# Variants of a nanobody against an NlpC/P60 domain-containing protein

The target surface covered by the binder comprised an N-terminal helix, neighbouring strands and loops, and the C-terminal tail of an NlpC/P60 domain-containing protein from Gammaproteobacteria. The binder was a 120-residue nanobody that engaged this surface through its framework and its three variable loops, CDR1 to CDR3. All structures and outcomes reported here were predicted by a model, and none was measured.

Target sequence: MLFRALGLVGTPYRYGGNTPDSGFDCSGLIGYVYRDAAGIALPRSTRELISLRAPSVKREALQAGDLVFFATAGGGKVSHAGIYVGEGRFVHAPSSGGTVRLDSLSTAYWLKSYIDAKRVLSPDRLARTP

Starting binder sequence: EVQLVESGGGLVQPGRSLTLSCAASGFTSNNPAAGWYRQAPGKQRELVAIIIQDFTFVIDSVRGRFTISRDNAKNSIYLQMNSLRPEDTALYYCARYDRPGSPSLGNFYWGQGTQVTVSS

Predicted structure:
């Protein structure tokens, strides 16, 4: 899981993209990594992802692999998501950034827009997969 | 051809230190995600540490004891292992993930491993 997510840093952003060759949008990246690492099919949209029947995770309890969600347009409605990778960092495909990249949850922009996190995979399963 | 060659393993007493090295050759992309995994007898292979760009990560059981680093000039990564414990005994693998091509999943490359044994 974690190693695969980090290995995609630098892949071009593409609206509707969900493969390394075609590029990724934010939910496409998440879907690819989870399918690749764990064989899990996730919903395609951020709205469906935040609505998953998975435990919500408090910010102080984040672990690598957790999905993190943001309201980048304000108003508390989810508009962006990524994968937490530890050390206060997450991997995501920002539409403004051009490529999959690693960002910090502690920057003012991401701190202000942060709304929730969900844990789809157990931590011990993440430690066993590349 | 792609090769990863680990070195630096051995038999040491608890509390001692070892430095593992991994030299990479034959890779066409630069600066991919790289790291260390280990496999103890009777256990599944587990992640130990990852390095990419300026980001590093180690698992909780080795935090404060193990440090991963990289020397780009030598195309090598290192694992500094301090305060070794018997439970750190394992075959340690260097790993590298190259960005996948279409439509394949990513290519993981593994070395042959270097044995670390911590015993009194």
């Amino acid at each position: 899981m974690l190693f695969r997510a980090l290995g995609l840093v630098g892949t071009p952003y593409r609206y509707g993209g969900n493969t390394p060759d075609s590029g990724f949008d934010c939910s496409g990246l998440i879907g690819y990594v989870y399918r690749d690492a764990a064989g899990i099919a996730l919903p395609r949209s951020t709205r469906e992802l935040i609505s998953l029947r998975a435990p919500s995770v408090k910010r102080e309890a984040l672990q690598a692999g957790d999905l993190v969600f943001f309201a980048t347009a304000g108003g508390g409605k989810v508009s962006h998501a990524g994968i937490y990778v530890g050390e206060g960092r997450f991997v995501h495909a920002p539409s403004s950034g051009g490529t999959v990249r690693l960002d910090s949850l502690s920057t003012a922009y991401w701190l202000k827009s942060y709304i929730d996190a969900k844990r789809v995979l157990s931590p011990d399963r993440l430690a066993r997969t590349p | 051809e792609v090769q990863l060659v680990e070195s630096g393993g051995g038999l040491v007493q608890p509390g001692r230190s070892l430095t593992l090295s991994c030299a990479a050759s034959g890779f066409t992309s630069n600066n991919p995600a790289a790291g260390w995994y280990r496999q103890a007898p009777g256990k599944q292979r587990e992640l130990v540490a990852i390095i990419i760009q300026d980001f590093t990560f180690v698992i909780d059981s080795v935090r404060g004891r193990f440090t991963i680093s990289r020397d780009n000039a030598k195309n090598s990564i290192y694992l500094q292992m301090n305060s070794l414990r018997p439970e750190d005994t394992a075959l340690y693998y260097c790993a590298r993930y190259d960005r996948p091509g279409s439509p394949s999943l990513g290519n993981f490359y593994w070395g042959q491993g270097t044995q670390v044994t911590v015993s009194s």

Residues were numbered sequentially along each chain, not by an antibody scheme. The starting binder was the first running best.

Trial 1. After S to G at position 102 in CDR3, predicted affinity was about that of the running best. Glycine kept the backbone hydrogen bond to target D21 but lost serine's other hydrogen bond and packing there, and binder P100 left target P20. Those lost contacts apparently contributed little. The change was not kept.

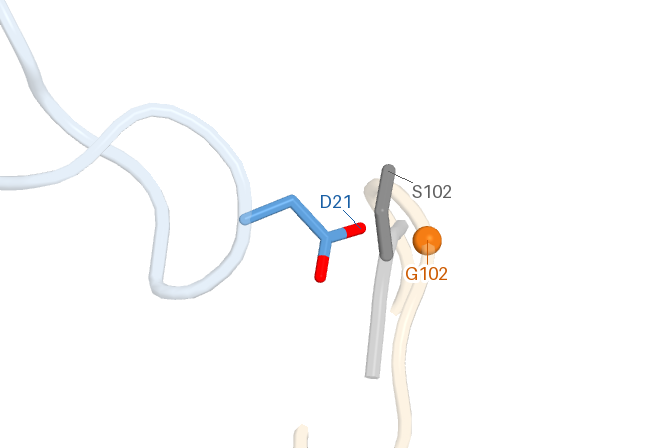
S to G at position 102 beside target D21, with the old side chain in gray, the new in orange and the target in blue. These views use one predicted model apiece and draw its polar contacts as dashes; some don't hold up in repeat predictions, and the text doesn't count them.

Trial 2. For R to E at position 99 in CDR3, the computed verdict was a loss. Arginine had hydrogen-bonded to the backbone of target V9. Glutamate is shorter and cannot donate such a bond, a possible cause, although the variant could not be placed reliably. Arginine stayed.

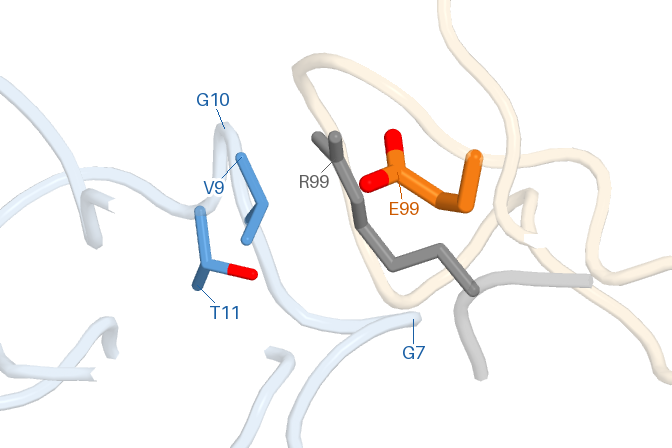
R to E at position 99, with target G7, V9, G10 and T11.

Trial 3. The variant with A to E at position 33 in CDR1 lost predicted affinity. Alanine had rested against target L6. No dependable structure emerged, but a charge would plausibly be costly to bury against this nonpolar part of the helix. The change was dropped.

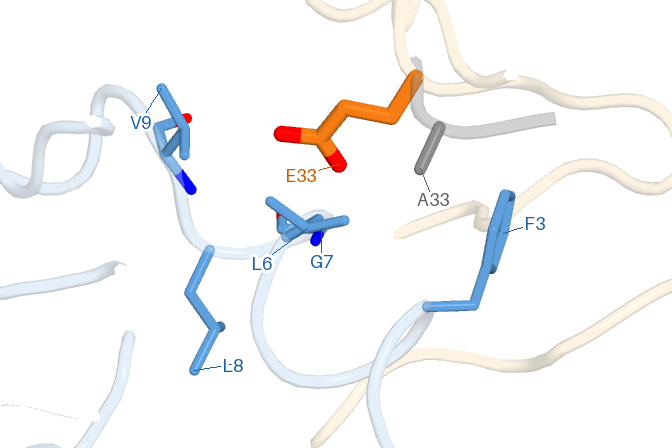
A to E at position 33, with target F3, L6 and G7.

Trial 4. With I to W at position 50 and Y to N at position 97, the binder was predicted to rank below the running best. I50 in CDR2 had contacted target L2, F3 and L6, while Y97 in CDR3 had covered target F3, R4 and G7. The new binding geometry was uncertain, so crowding by tryptophan could not be distinguished from loss of the tyrosine ring. Neither change was kept.

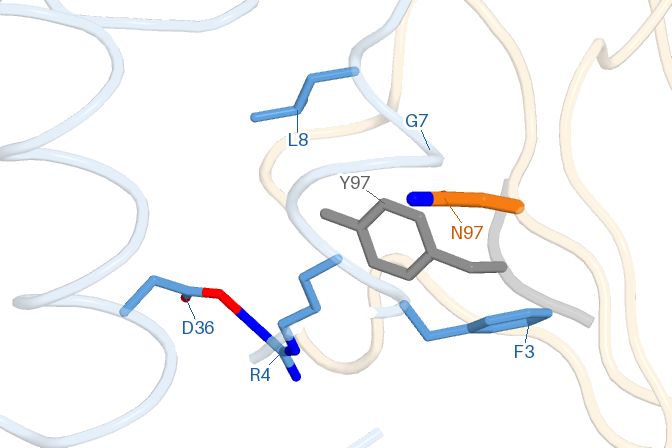
Y to N at position 97, with target F3, R4 and G7.

Trial 5. Together, A to Q at position 34 and S to Y at position 102 were expected to strengthen binding. Position 34 in CDR1 only grazed target F3 with either residue. Tyrosine kept the packing on target D21, hydrogen-bonded to its backbone and reached target P12, while binder P100 and L105 lost target P20 and D36, respectively. A ring lying against proline offered a plausible explanation, but neither change was isolated. Both entered the running best.

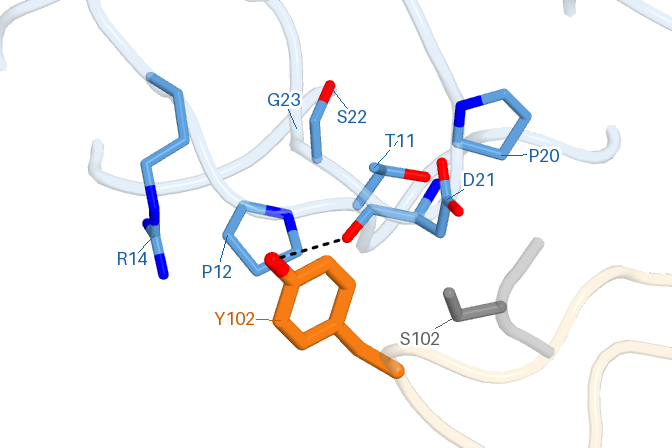
S to Y at position 102 near target T11, P12, P20 and D21, with the old binder laid onto the new pose.

Trial 6. Checked in silico, A to P at position 33 looked like an upgrade. Proline retained alanine's contacts with target F3 and L6 and added G7, suggesting that its compact ring fitted closely against the helix. Binder R99 gained a hydrogen bond to the target P20 backbone, and binder Y102 and Q44 gained packing on target T11 and R128, respectively. Binder I52 lost target V9. Proline was carried forward.

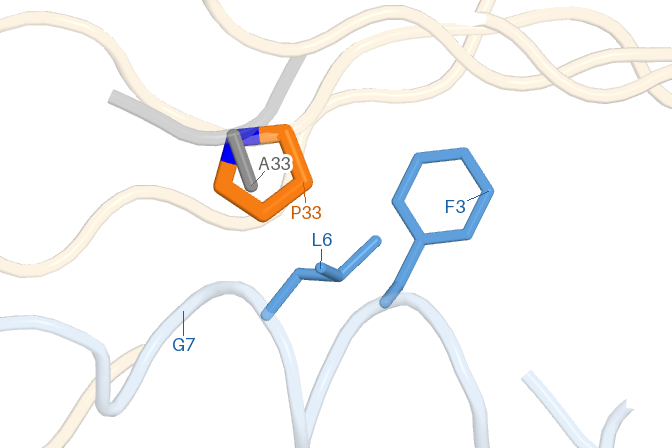
A to P at position 33, with target F3, L6 and G7.

Trial 7. Following P to I at position 33, predicted affinity fell sharply. Isoleucine still touched target F3, L6 and G7, but the recent contacts of binder R99 and Y102 disappeared, as did packing of binder L47 on target A127. The bulkier, branched side chain may have shifted the binder on the helix. Proline stayed.

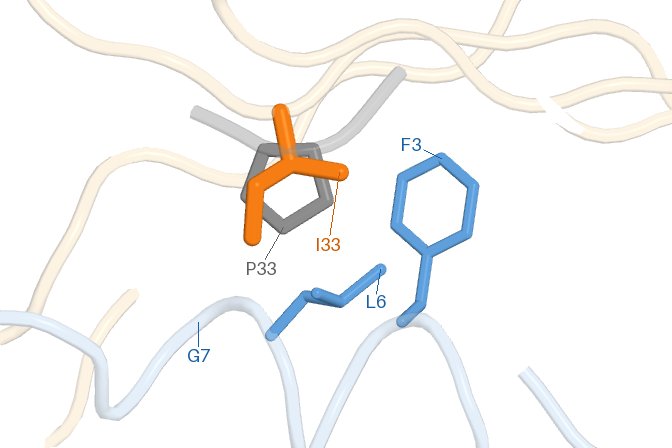
P to I at position 33, with target F3, L6 and G7.

Trial 8. For I to F at position 52 in CDR2, the computed verdict was a large gain. Isoleucine had reached only target L6, whereas phenylalanine also met V9 and L102. The larger ring probably filled a hydrophobic space between the target's helix and strand. This variant became the running best.

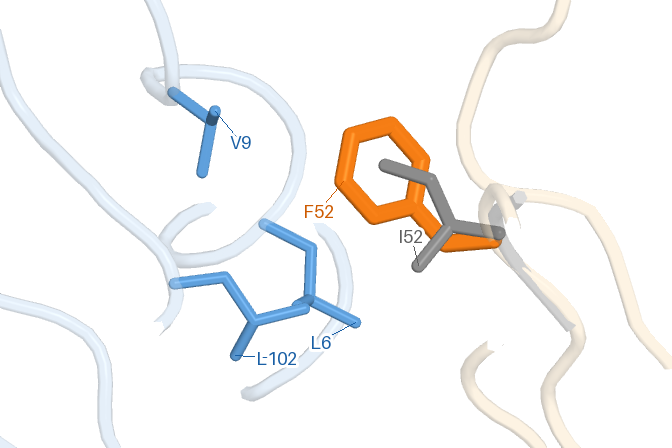
I to F at position 52, with target L6, V9 and L102.

Trial 9. The variant with Q to W at position 34 roughly kept its predicted affinity. Both side chains scarcely reached target F3, suggesting that this position played little direct part in the interface. Glutamine was retained.

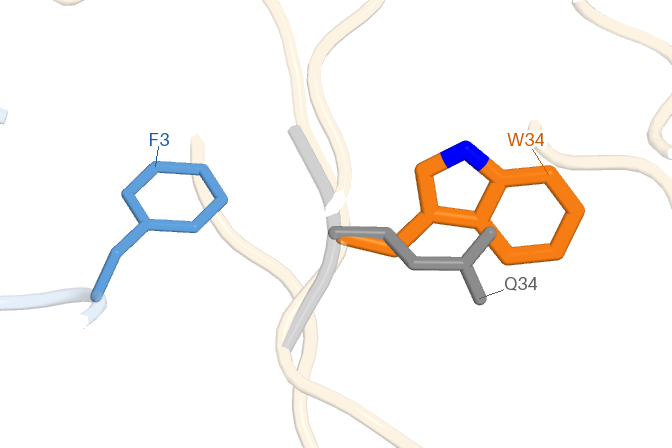
Q to W at position 34, with target F3.

Trial 10. With Q to M at position 34 and Y to A at position 97, the binder was predicted to rank far below the running best. Methionine remained marginal to the interface, while alanine held target F3 but lost R4 and G7. Binder R99 exchanged its hydrogen bonds to target T11 and P20 for packing on G7 and L8. Removing the ring from the helix was the likelier cause, though it was not tested alone. Both changes were dropped.

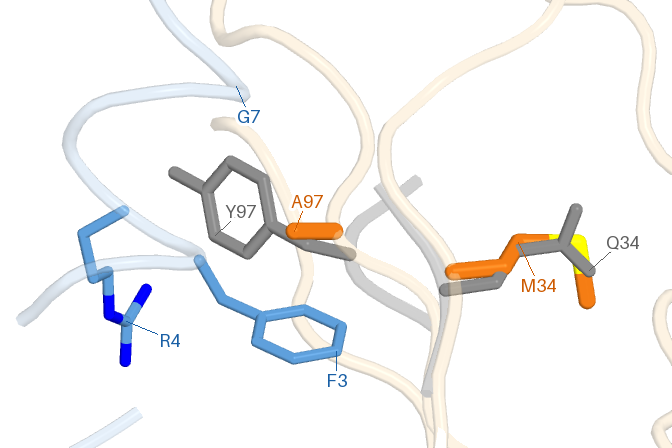
Y to A at position 97 and Q to M at position 34, with target F3, R4 and G7.

Trial 11. Combining L to V at position 105 with F to W at position 108, both in CDR3, was expected to weaken binding. Valine lost leucine's contact with target P20 and only brushed Y32. Tryptophan kept target F3 and P130 but lost R4, and binder W110 left target P130. Either change could have loosened the packing, and neither was kept.

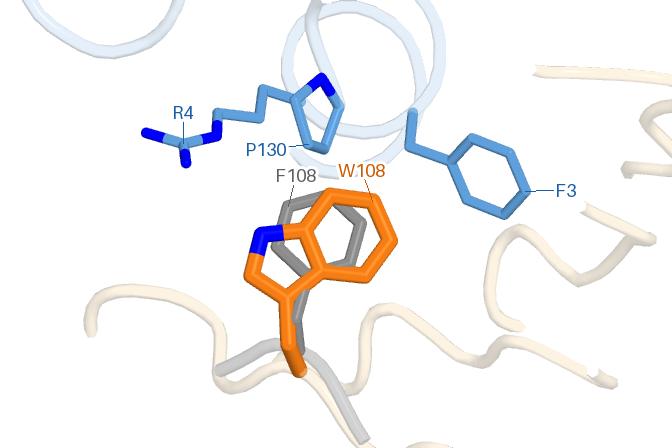
F to W at position 108, with target F3, R4 and P130.

Trial 12. In silico, F to Y at position 52 appeared to make little difference. Tyrosine contacted the same target residues, L6, V9 and L102, so the ring seemed to matter and the hydroxyl to be merely tolerated. Phenylalanine stayed.

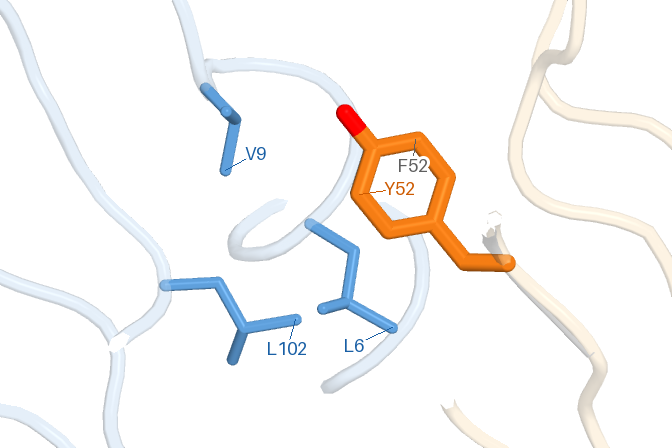
F to Y at position 52, with target L6, V9 and L102.

Trial 13. After R to Q at position 99, modelled affinity decreased. Glutamine kept the hydrogen bond to target T11 and lay against G7 and L8, but lost the bond to the P20 backbone. Binder P100 gained target L8 and P20, while binder Y102 lost target T11, P12 and P20. Arginine's reach may have helped seat CDR3 on this loop, and it was retained.

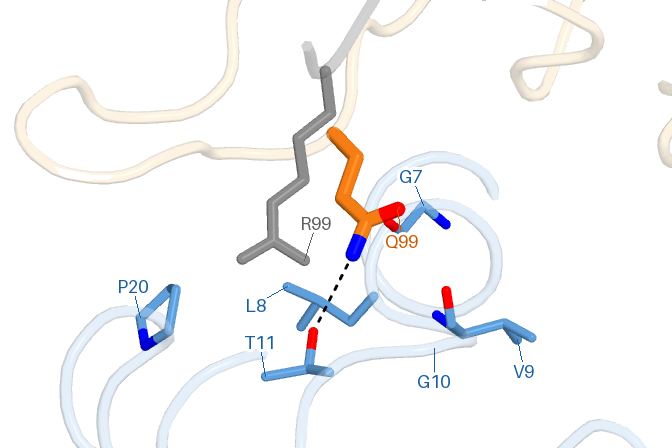
R to Q at position 99, with target G7, L8, T11 and P20.

Trial 14. For F to I at position 55 in CDR2, the computed verdict was a large loss. Phenylalanine had spanned target L6, V85, E87, R89 and L102, of which isoleucine reached only the last two. Binder F57 also lost target G86. The smaller side chain probably left this site underfilled, and the change was dropped.

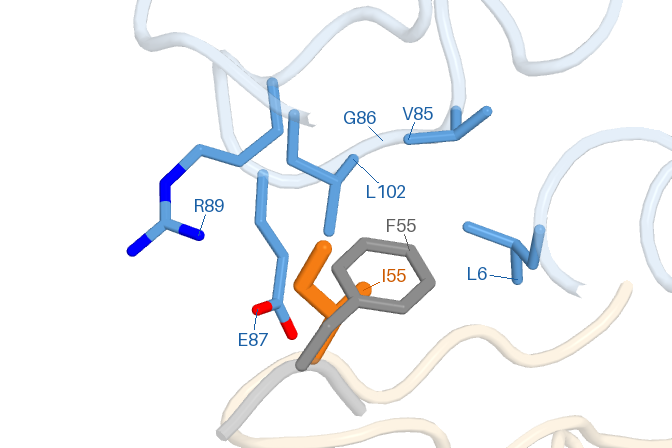
F to I at position 55, with target L6, V85, E87, R89 and L102.

Trial 15. The variant with Q to A at position 34 and Y to G at position 102 lost predicted affinity. Position 34 stayed peripheral, while glycine made no lasting contact where tyrosine had covered target T11, P12, P20 and D21. Binder R99, P103 and L105 also lost contacts with that loop. This pointed to the tyrosine, again without isolating it. Neither change was kept.

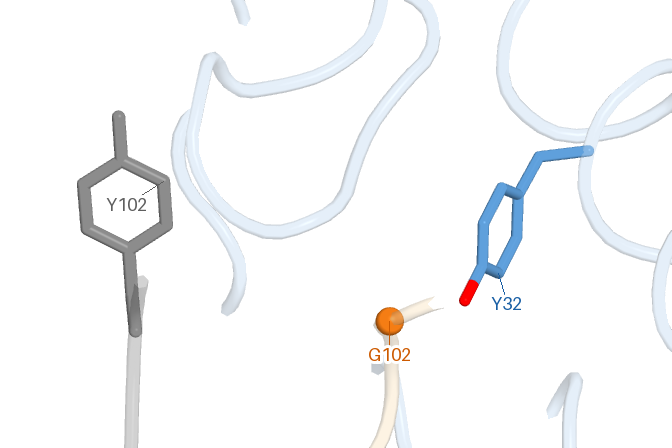
Y to G at position 102, with target Y32 and the old binder laid onto the new pose.

Trial 16. With F to R at position 55, the binder was predicted to rank far below the running best. Of the ring's partners, arginine kept only target R89, bringing like charges together. Binder D54 lost its salt bridge to that residue, and binder F57 traded target L2 and A64 for V85 and E87. Repulsion probably compounded the loss of hydrophobic packing. Phenylalanine stayed.

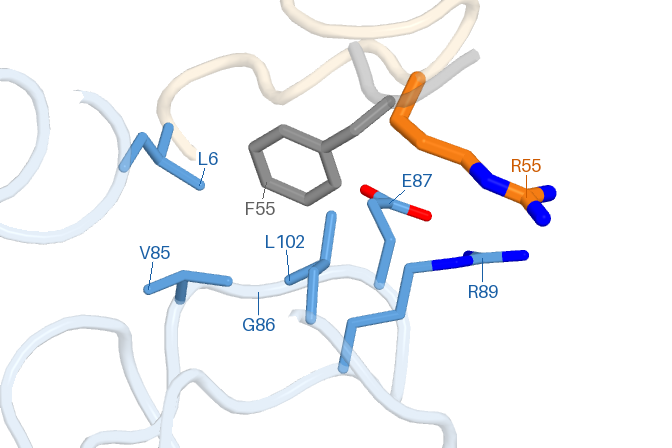
F to R at position 55, with target L6, V85, E87, R89 and L102.

Trial 17. L to F at position 105 was expected to make binding neither clearly stronger nor weaker. The ring kept target P20 and added D21 and Y32, but binder R99 and Y102 both lost contact with target P20. These effects may have cancelled, and leucine was retained.

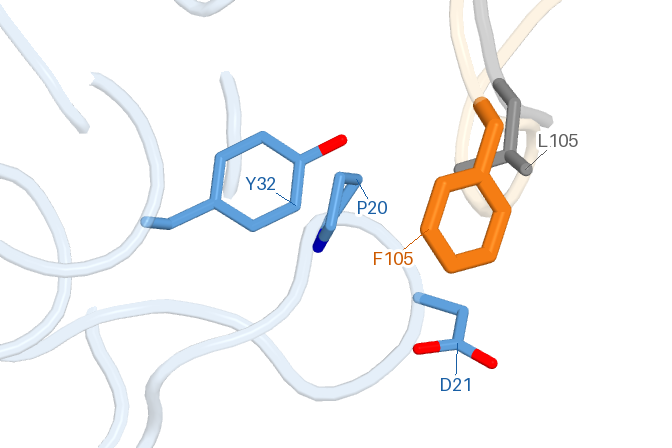
L to F at position 105, with target P20, D21 and Y32.

The best design overall came from trial 8 and was predicted to bind far better than the start, from which it differed by P33, Q34, F52 and Y102.

Final binder sequence: EVQLVESGGGLVQPGRSLTLSCAASGFTSNNPPQGWYRQAPGKQRELVAIIFQDFTFVIDSVRGRFTISRDNAKNSIYLQMNSLRPEDTALYYCARYDRPGYPSLGNFYWGQGTQVTVSS

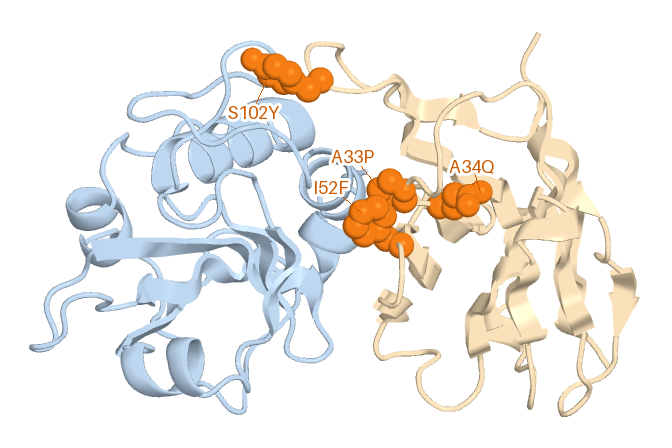
The final complex, with the target in pale blue, the binder in pale orange and side chains differing from the start as orange spheres.

The predictions favored aromatic rings over the target's hydrophobic helix and adjoining strands: F or Y at binder position 52 against target L6, V9 and L102, and F at position 55 between target L6 and R89. Binder position 33 was best served by compact proline against target F3, L6 and G7, and position 99 by arginine, a long hydrogen-bond donor reaching the target loop. Paired changes suggested, less firmly, keeping binder Y97 on the helix and Y102 against target P12 and D21. Binder positions 34 and 105 accepted larger rings without benefit. The predictions disfavored glutamate or isoleucine at 33, shorter or acidic residues at 99, and smaller or positively charged residues at 55.